The target is a DNA-directed RNA polymerase sigma-70 factor from Actinomycetes, with the sequence: MTAGVAGPATDAELAAGLAARPELFAVVHDRYFRDIFRYAAGRLDAQTAEDIAAETFLTAYDQRDRFDPARGGLRPWLFGIATNLIARHRRKEARHYAALARVVPERDAEGPENRVLTSVAAQRMRPRLVQAMALLTPGERDVVLLVALGRLGYQEVAEALGISAGTVGSRLSRARAKLHDVLDPEAFHG

The starting design is a 64-residue minibinder: LKIPISLEDFLKIFKKLTPEEQAKVGDELMKILTEEAYKGNLDPESREFLFFFLIIYDLRFKPQ

A model of the two together, with the target as the first chain:
């Protein structure tokens, strides 16, 4: 019997039962905690990310009877909560990217011997990628990272952020344009 | 866990893989980020490597 496979309830079954059966929340937590942590850790330091992941599930538990599966899926609902909580740390996030962008890149302006001493090859793409990420608007950054780290499809991102699928597409297109120079295959040749 | 290669050098190798091989590598590295970062087993440089690789993979290499 495959009851154990069917016993891992679908997201729809979890969502329908959470208000009446709070014990199902342990299944939600076990299913998504590491994914939420991964997403938050890509945006903030690890300690803050752990706090965000814990707070996401506390918030979701507190709001479990207000989750409406007709308006969206469980997964994007959780990532939406996480994204809102991350937004409260925007000063930390902005400082993170600004500091990384400033560490940069023009060590070559010091002279050739500094390039030999710093292992420049490892740093060429990274400084440019950090600078490009810093140029994204908050909305563009949310979309890029929900897709790349959250593994959400475009409709799920729309649900998570409370925006139209068209807006998701336009934000991602603008983000790709800003990242284009770093993503160009010619950048990988050396 | 420490990643012994630069992101740039890794991507030079990665781009030469078949799409099937690329997907397998992308899935393995996503799994590593998900599990080992939570355990605290990745140093900051390696975590940053995986973070940026997964962004590049999703936007440049992964089929829409």
């Amino acid at each position: 019997m495959t009851a154990g496979v069917a016993g891992p309830a679908t997201d729809a079954e979890l969502a329908a039962g959470l208000a009446a059966r709070p014990e199902l929340f342990a299944v939600v937590h076990d299913r998504y905690f590491r994914d939420i942590f991964r997403y938050a850790a890509g945006r903030l330091d690890a300690q803050t990310a752990e706090d965000i992941a814990a707070e996401t599930f506390l918030t979701a538990y507190d709001q479990r009877d207000r989750f409406d599966p007709a308006r969206g899926g469980l997964r994007p609902w959780l990532f939406g909560i996480a994204t809102n909580l991350i937004a409260r740390h925007r000063r930390k996030e902005a400082r993170h990217y600004a500091a990384l962008a400033r560490v940069v890149p023009e060590r070559d302006a010091e002279g050739p011997e500094n390039r030999v001493l710093t292992s420049v090859a490892a740093q060429r793409m990274r400084p440019r990628l950090v600078q490009a990420m810093a140029l994204l608007t908050p909305g563009e950054r949310d979309v890029v990272l929900l897709v790349a780290l959250g593994r959400l499809g475009y409709q799920e991102v729309a649900e998570a952020l409370g925006i139209s699928a068209g807006t998701v597409g336009s934000r991602l297109s603008r983000a790709r344009a800003k990242l284009h120079d770093v993503l160009d295959p010619e950048a990988f040749h050396g | 866990l420490k990643i012994p290669i630069s992101l740039e050098d890794f991507l030079k190798i990665f781009k030469k893989l078949t799409p099937e091989e690329q997907a397998k590598v992308g899935d393995e590295l996503m799994k590593i980020l998900t599990e080992e970062a939570y355990k605290g087993n990745l140093d900051p440089e390696s975590r940053e490597f995986l973070f940026f690789f997964l962004i590049i993979y999703d936007l440049r290499f992964k089929p829409q």

The site is largely helical. In the starting complex, binder helix 2 lies against the target's F33, R34, R38 and R151. Helix 3 covers a hydrophobic surface that includes target L129, V130, M133, L145 and L183, bordered by R126 and R176, while helix 1 meets target M125 and F188. All structures and outcomes are computed, not measured, and reflect how a predictive model rates each variant's interface.

The first mutant, T34K in helix 2, ranks far worse than the starting design. The threonine rests against target R34 and hydrogen-bonds to R38, whereas the lysine mutant cannot be placed reliably on the target. A long, positive side chain is probably unwelcome beside these arginines.

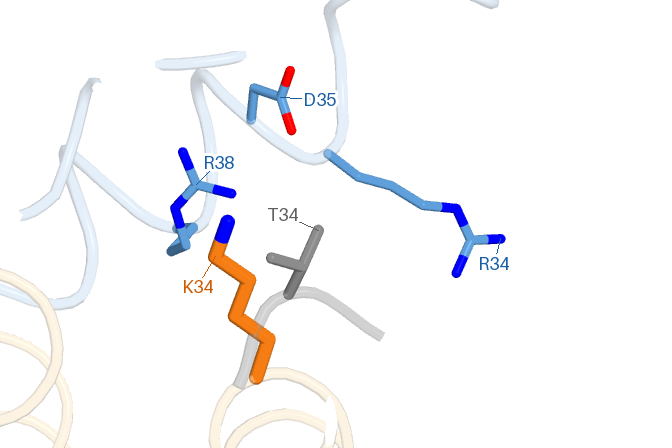
T34K laid onto the earlier design's pose, with the old side chain in gray, the new one in orange and target R34, D35 and R38 in blue. Here and below, any dashes link polar atoms that lie close in one sampled model; the text counts only contacts that most of the models share.

A37L, a turn further along, greatly outperforms the starting design in silico. Alanine only grazes target F37, but leucine reaches F37, R38 and A41, apparently filling vacant space with nonpolar surface. Binder F51 also trades its contact with target L145 for one with A41. This mutant becomes the best design so far.

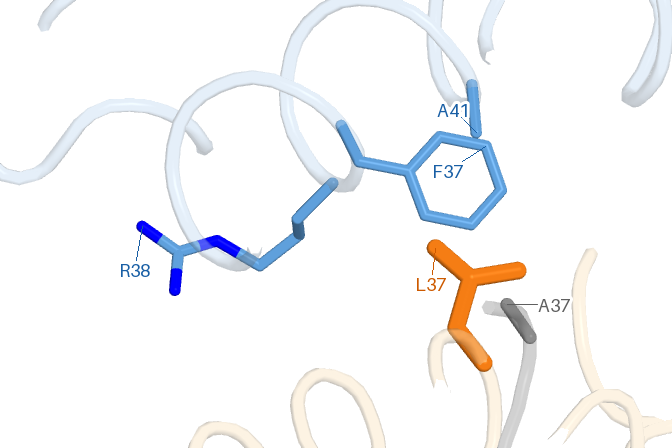
A37L beside target F37, R38 and A41.

Combining F51K and L59W in helix 3 is predicted to be strongly deleterious. Binder F51 lies against target R38, A41, G42 and L149, and L59 against target V144 and L183; the mutant has no dependable binding mode. A buried charge or an oversized ring could be responsible, and the pairing does not separate them.

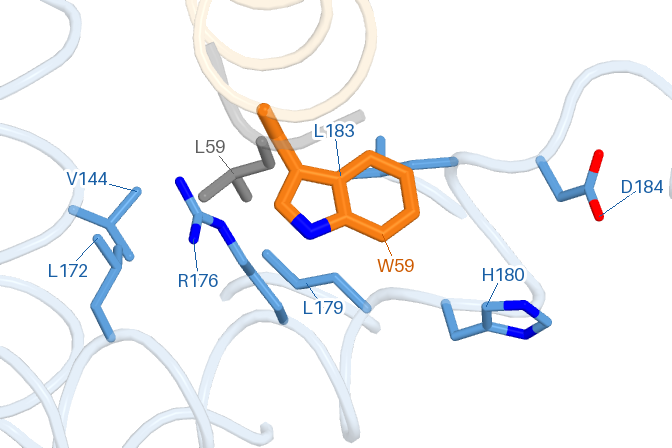
L59W among target V144, R176, L179 and L183.

D27P is expected to hurt badly. The aspartate forms a salt bridge with target R151, and with proline the arrangement of the complex becomes uncertain. Proline removes the charge and may also distort helix 2, since it lacks the amide hydrogen used in helical bonding.

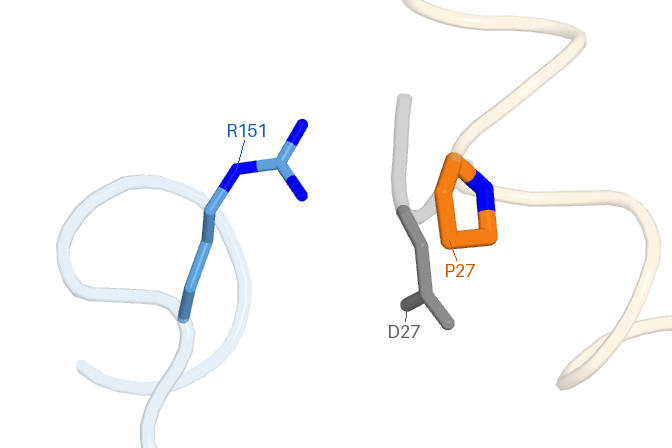
D27P and target R151.

The mutant carrying K15H in helix 1 and L59Y in helix 3 ranks worse than the best design so far. Histidine gives up the lysine's salt bridge to target E186. Tyrosine keeps target L183 and lies along R176 and H180, hydrogen-bonding to the latter, but leaves V144. Either loss might outweigh the gains, which include a salt bridge between binder D58 and target R176.

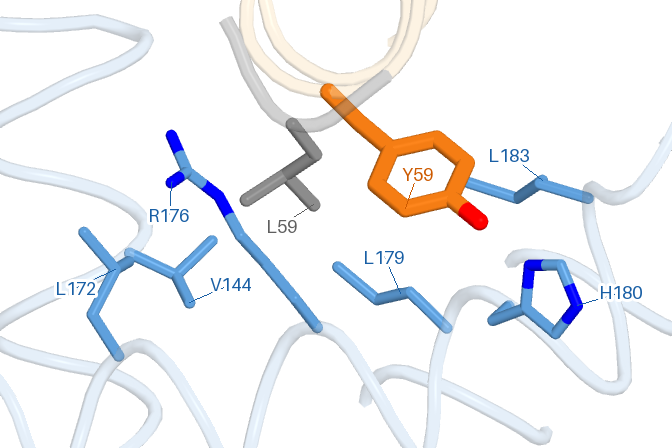
L59Y with target V144, R176, H180 and L183.

Together, T34S and Y38M in helix 2 underperform in silico. Serine preserves the threonine's interactions with target R34 and R38, and methionine retains the tyrosine's contacts with target F33 and R34 while adding F37. The contacts do not explain the decline.

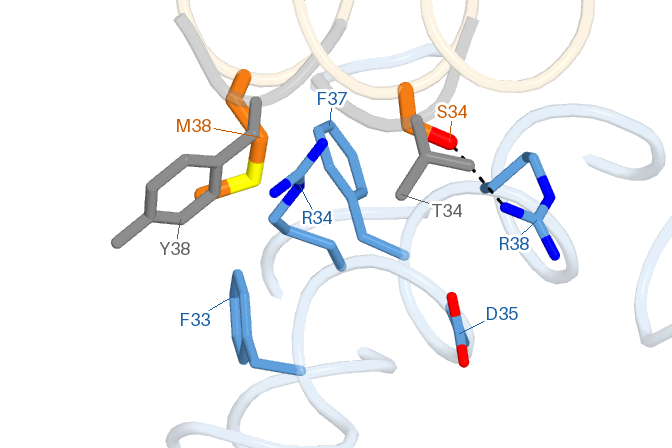
Y38M and T34S facing target F33, R34, F37 and R38.

E8R in helix 1, paired with F52W in helix 3, is predicted to be neutral. Arginine loses the glutamate's hydrogen bond to the backbone of target M125 and brings positive charge near R124. Tryptophan keeps target L129 and exchanges L100 for V130 and M133. The effects may cancel, or both may be small, and neither change is kept.

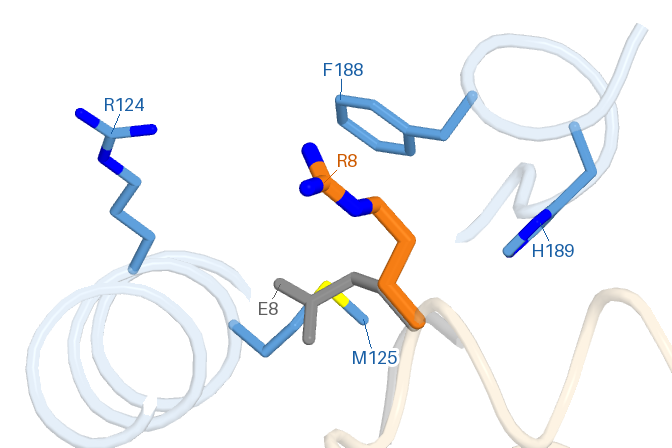
E8R near target R124, M125, F188 and H189.

With M30Q in helix 2, the design ranks worse. Glutamine touches target R38 and R151 as methionine does, and even adds a hydrogen bond to R151. Methionine may better suit the aliphatic stems of these arginines, as a new hydrogen bond need not repay the cost of stripping water from an amide.

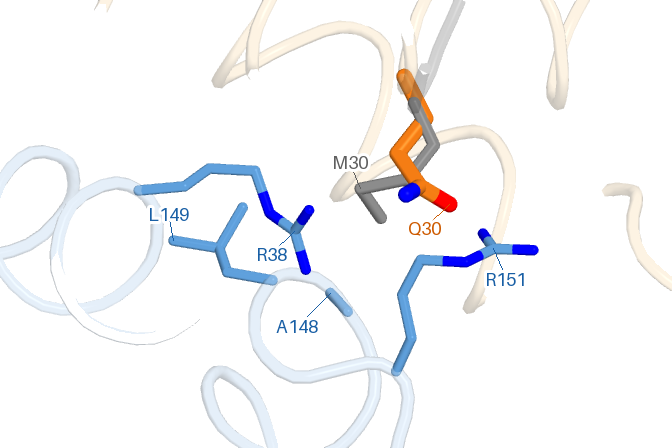
M30Q with target R38, L149 and R151.

R60F, near the end of helix 3, is predicted to be beneficial. Arginine contacts target H180 and L183; phenylalanine keeps both and adds R176 and L179, although binder L59 loses touch with L183. The ring plausibly suits these leucines better, and it removes a positive charge near target R176. The change joins A37L in the best design so far.

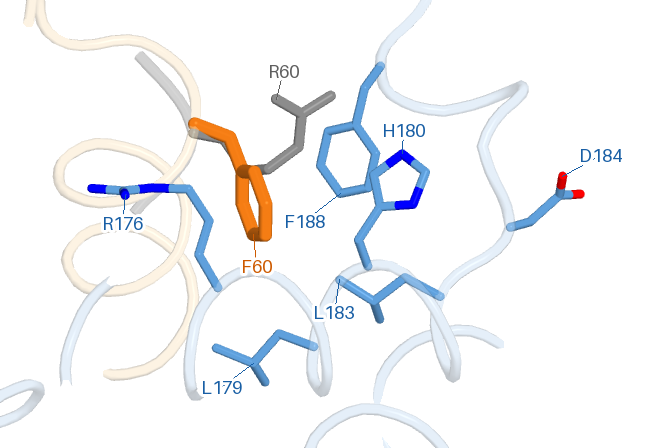
R60F among target R176, L179, H180 and L183.

E48D and D58A, both in helix 3, are jointly expected to help. The shorter acid at binder position 48 maintains the salt bridge to target R126 but no longer touches L100. At position 58, aspartate lies against target V147 and A148, and alanine against A148 alone. Replacing a carboxylate on nonpolar surface with a good helix former could be favorable, but neither change can be credited separately. Both are carried forward.

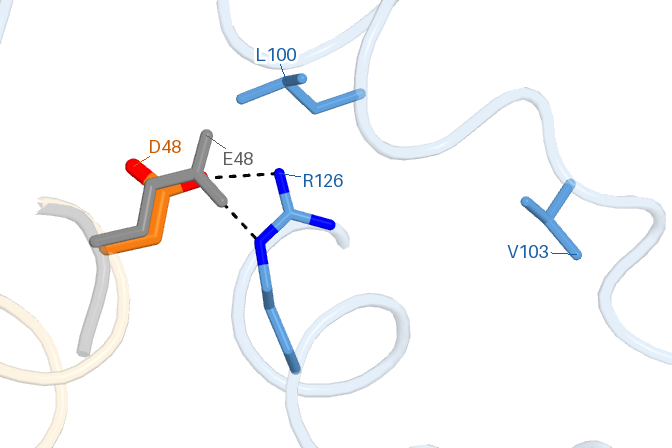
E48D with target L100, V103 and R126.

F52L ranks level with the updated design. Like phenylalanine, leucine covers target L129 and V130, though it meets R126 in place of M133. This patch seems to accept a sizable hydrophobic side chain without requiring a ring. The binder retains F52.

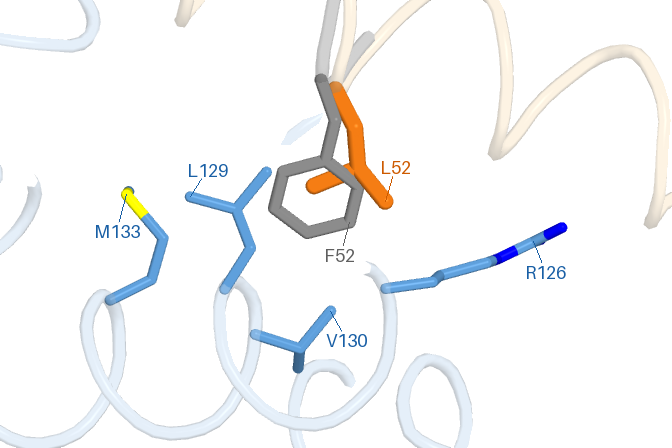
F52L against target R126, L129, V130 and M133.

The prediction for L54I, also in helix 3, is neutral. Leucine only brushes target A148 and L149, while isoleucine makes firmer contact with A148. Exchanging isomers at the margin of the interface appears to matter little, and L54 stays.

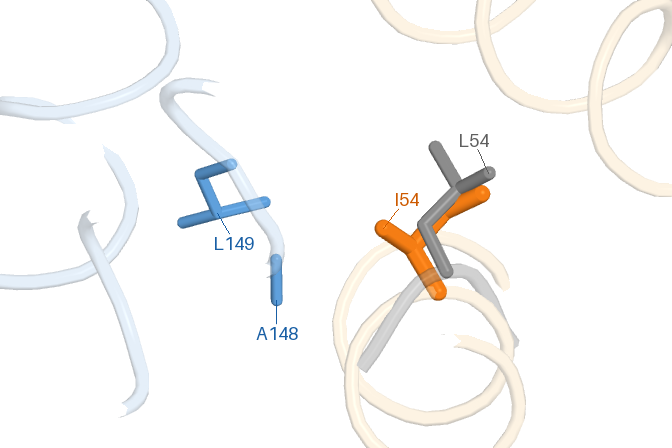
L54I beside target A148 and L149.

K15P makes no appreciable difference in silico. In the best design so far, this helix 1 lysine no longer has a consistent partner, and proline merely skims target A187. The position probably contributes little to the interface, and the change is not adopted.

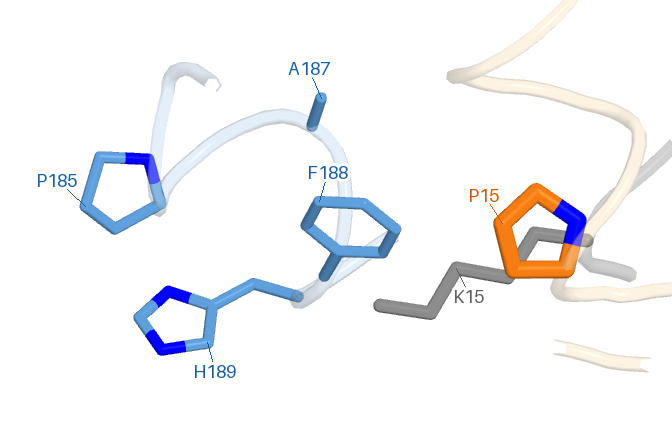
K15P near target P185, A187, F188 and H189.

K62W, in the binder's C-terminal loop, is predicted to be deleterious. Lysine sits near the like charge of target R151, so replacing it might seem attractive, but tryptophan finds no lasting contact. An exposed ring may carry a cost, although the contacts alone leave the result unexplained.

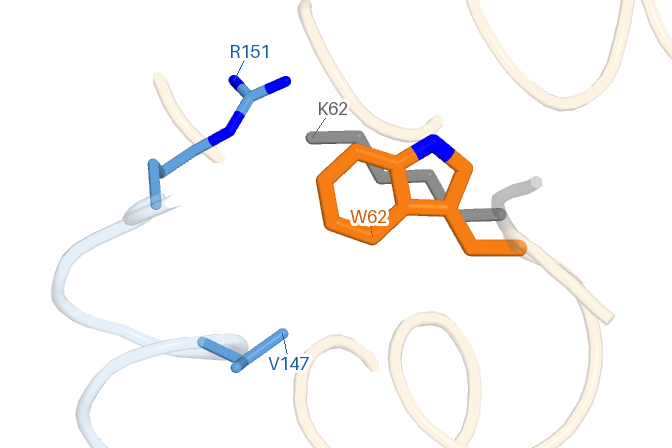
K62W with target V147 and R151.

T34Y underperforms in silico by a wide margin. Tyrosine touches target R38 and R151 and hydrogen-bonds to the backbone of L149, but forfeits the threonine's contact with R34 and hydrogen bond to R38. Binder M30 and L33 also part from target R38, and binder L37 from target F37. The bulky ring seems to disturb the seating of helix 2.

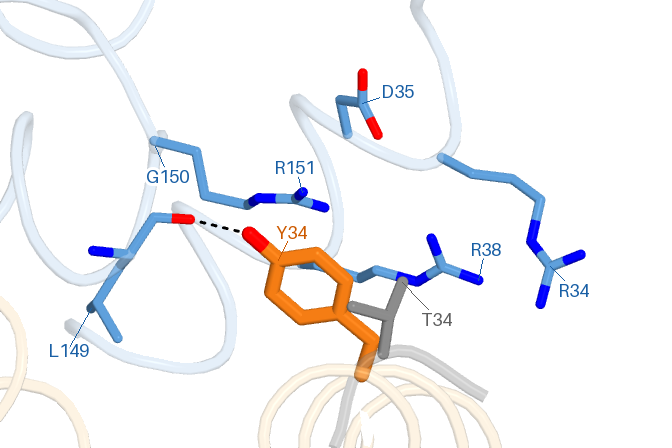
T34Y among target R34, R38, L149 and R151.

M30Y combined with I55V ranks worse. Tyrosine keeps the methionine's contacts and adds hydrogen bonds to target R38 and the backbone of L149. In helix 3, isoleucine nestles against target M133, L145 and A148, which the shorter valine scarcely reaches. Looser packing there or crowding at binder position 30 could account for the outcome.

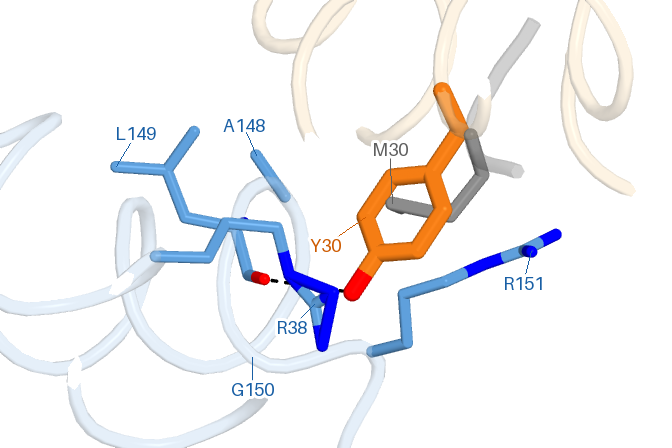
M30Y beside target R38, L149 and R151.

The best design overall carries A37L, E48D, D58A and R60F. It ranks far better than the starting design, and its interface is predicted with confidence. Its sequence is: LKIPISLEDFLKIFKKLTPEEQAKVGDELMKILTEELYKGNLDPESRDFLFFFLIIYALFFKPQ

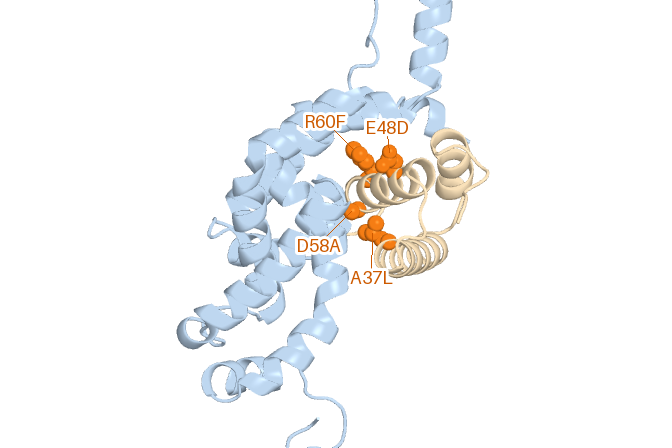
The final complex, with the target in pale blue, the binder in pale orange and the side chains that differ from the start as orange spheres.

Against this target, the predictions favor close nonpolar packing from helices 2 and 3, flanked by acids at binder positions 27, 35 and 48 that pair with target R151, R34 and R126, respectively. In helix 2, the clearest gain comes from leucine at position 37, against target F37, R38 and A41. Position 34 is best served by a compact threonine that hydrogen-bonds to target R38, and position 30 by methionine.

In helix 3, binder F51, F52, I55, I56 and L59 cover the hydrophobic surface, with leucine an acceptable alternative at position 52. Phenylalanine is preferred to arginine at position 60, and aspartate at 48 with alanine at 58 is favored as a pair.

The predictions argue against lysine or tyrosine at binder position 34, proline at 27, glutamine at 30 and tryptophan at 62. Lysine at 51, valine at 55 and large aromatics at 59 are also suspect, though seen only alongside other changes. Several mutants gain hydrogen bonds and still rank worse, which suggests that fit to the available space matters more here than additional polar contacts.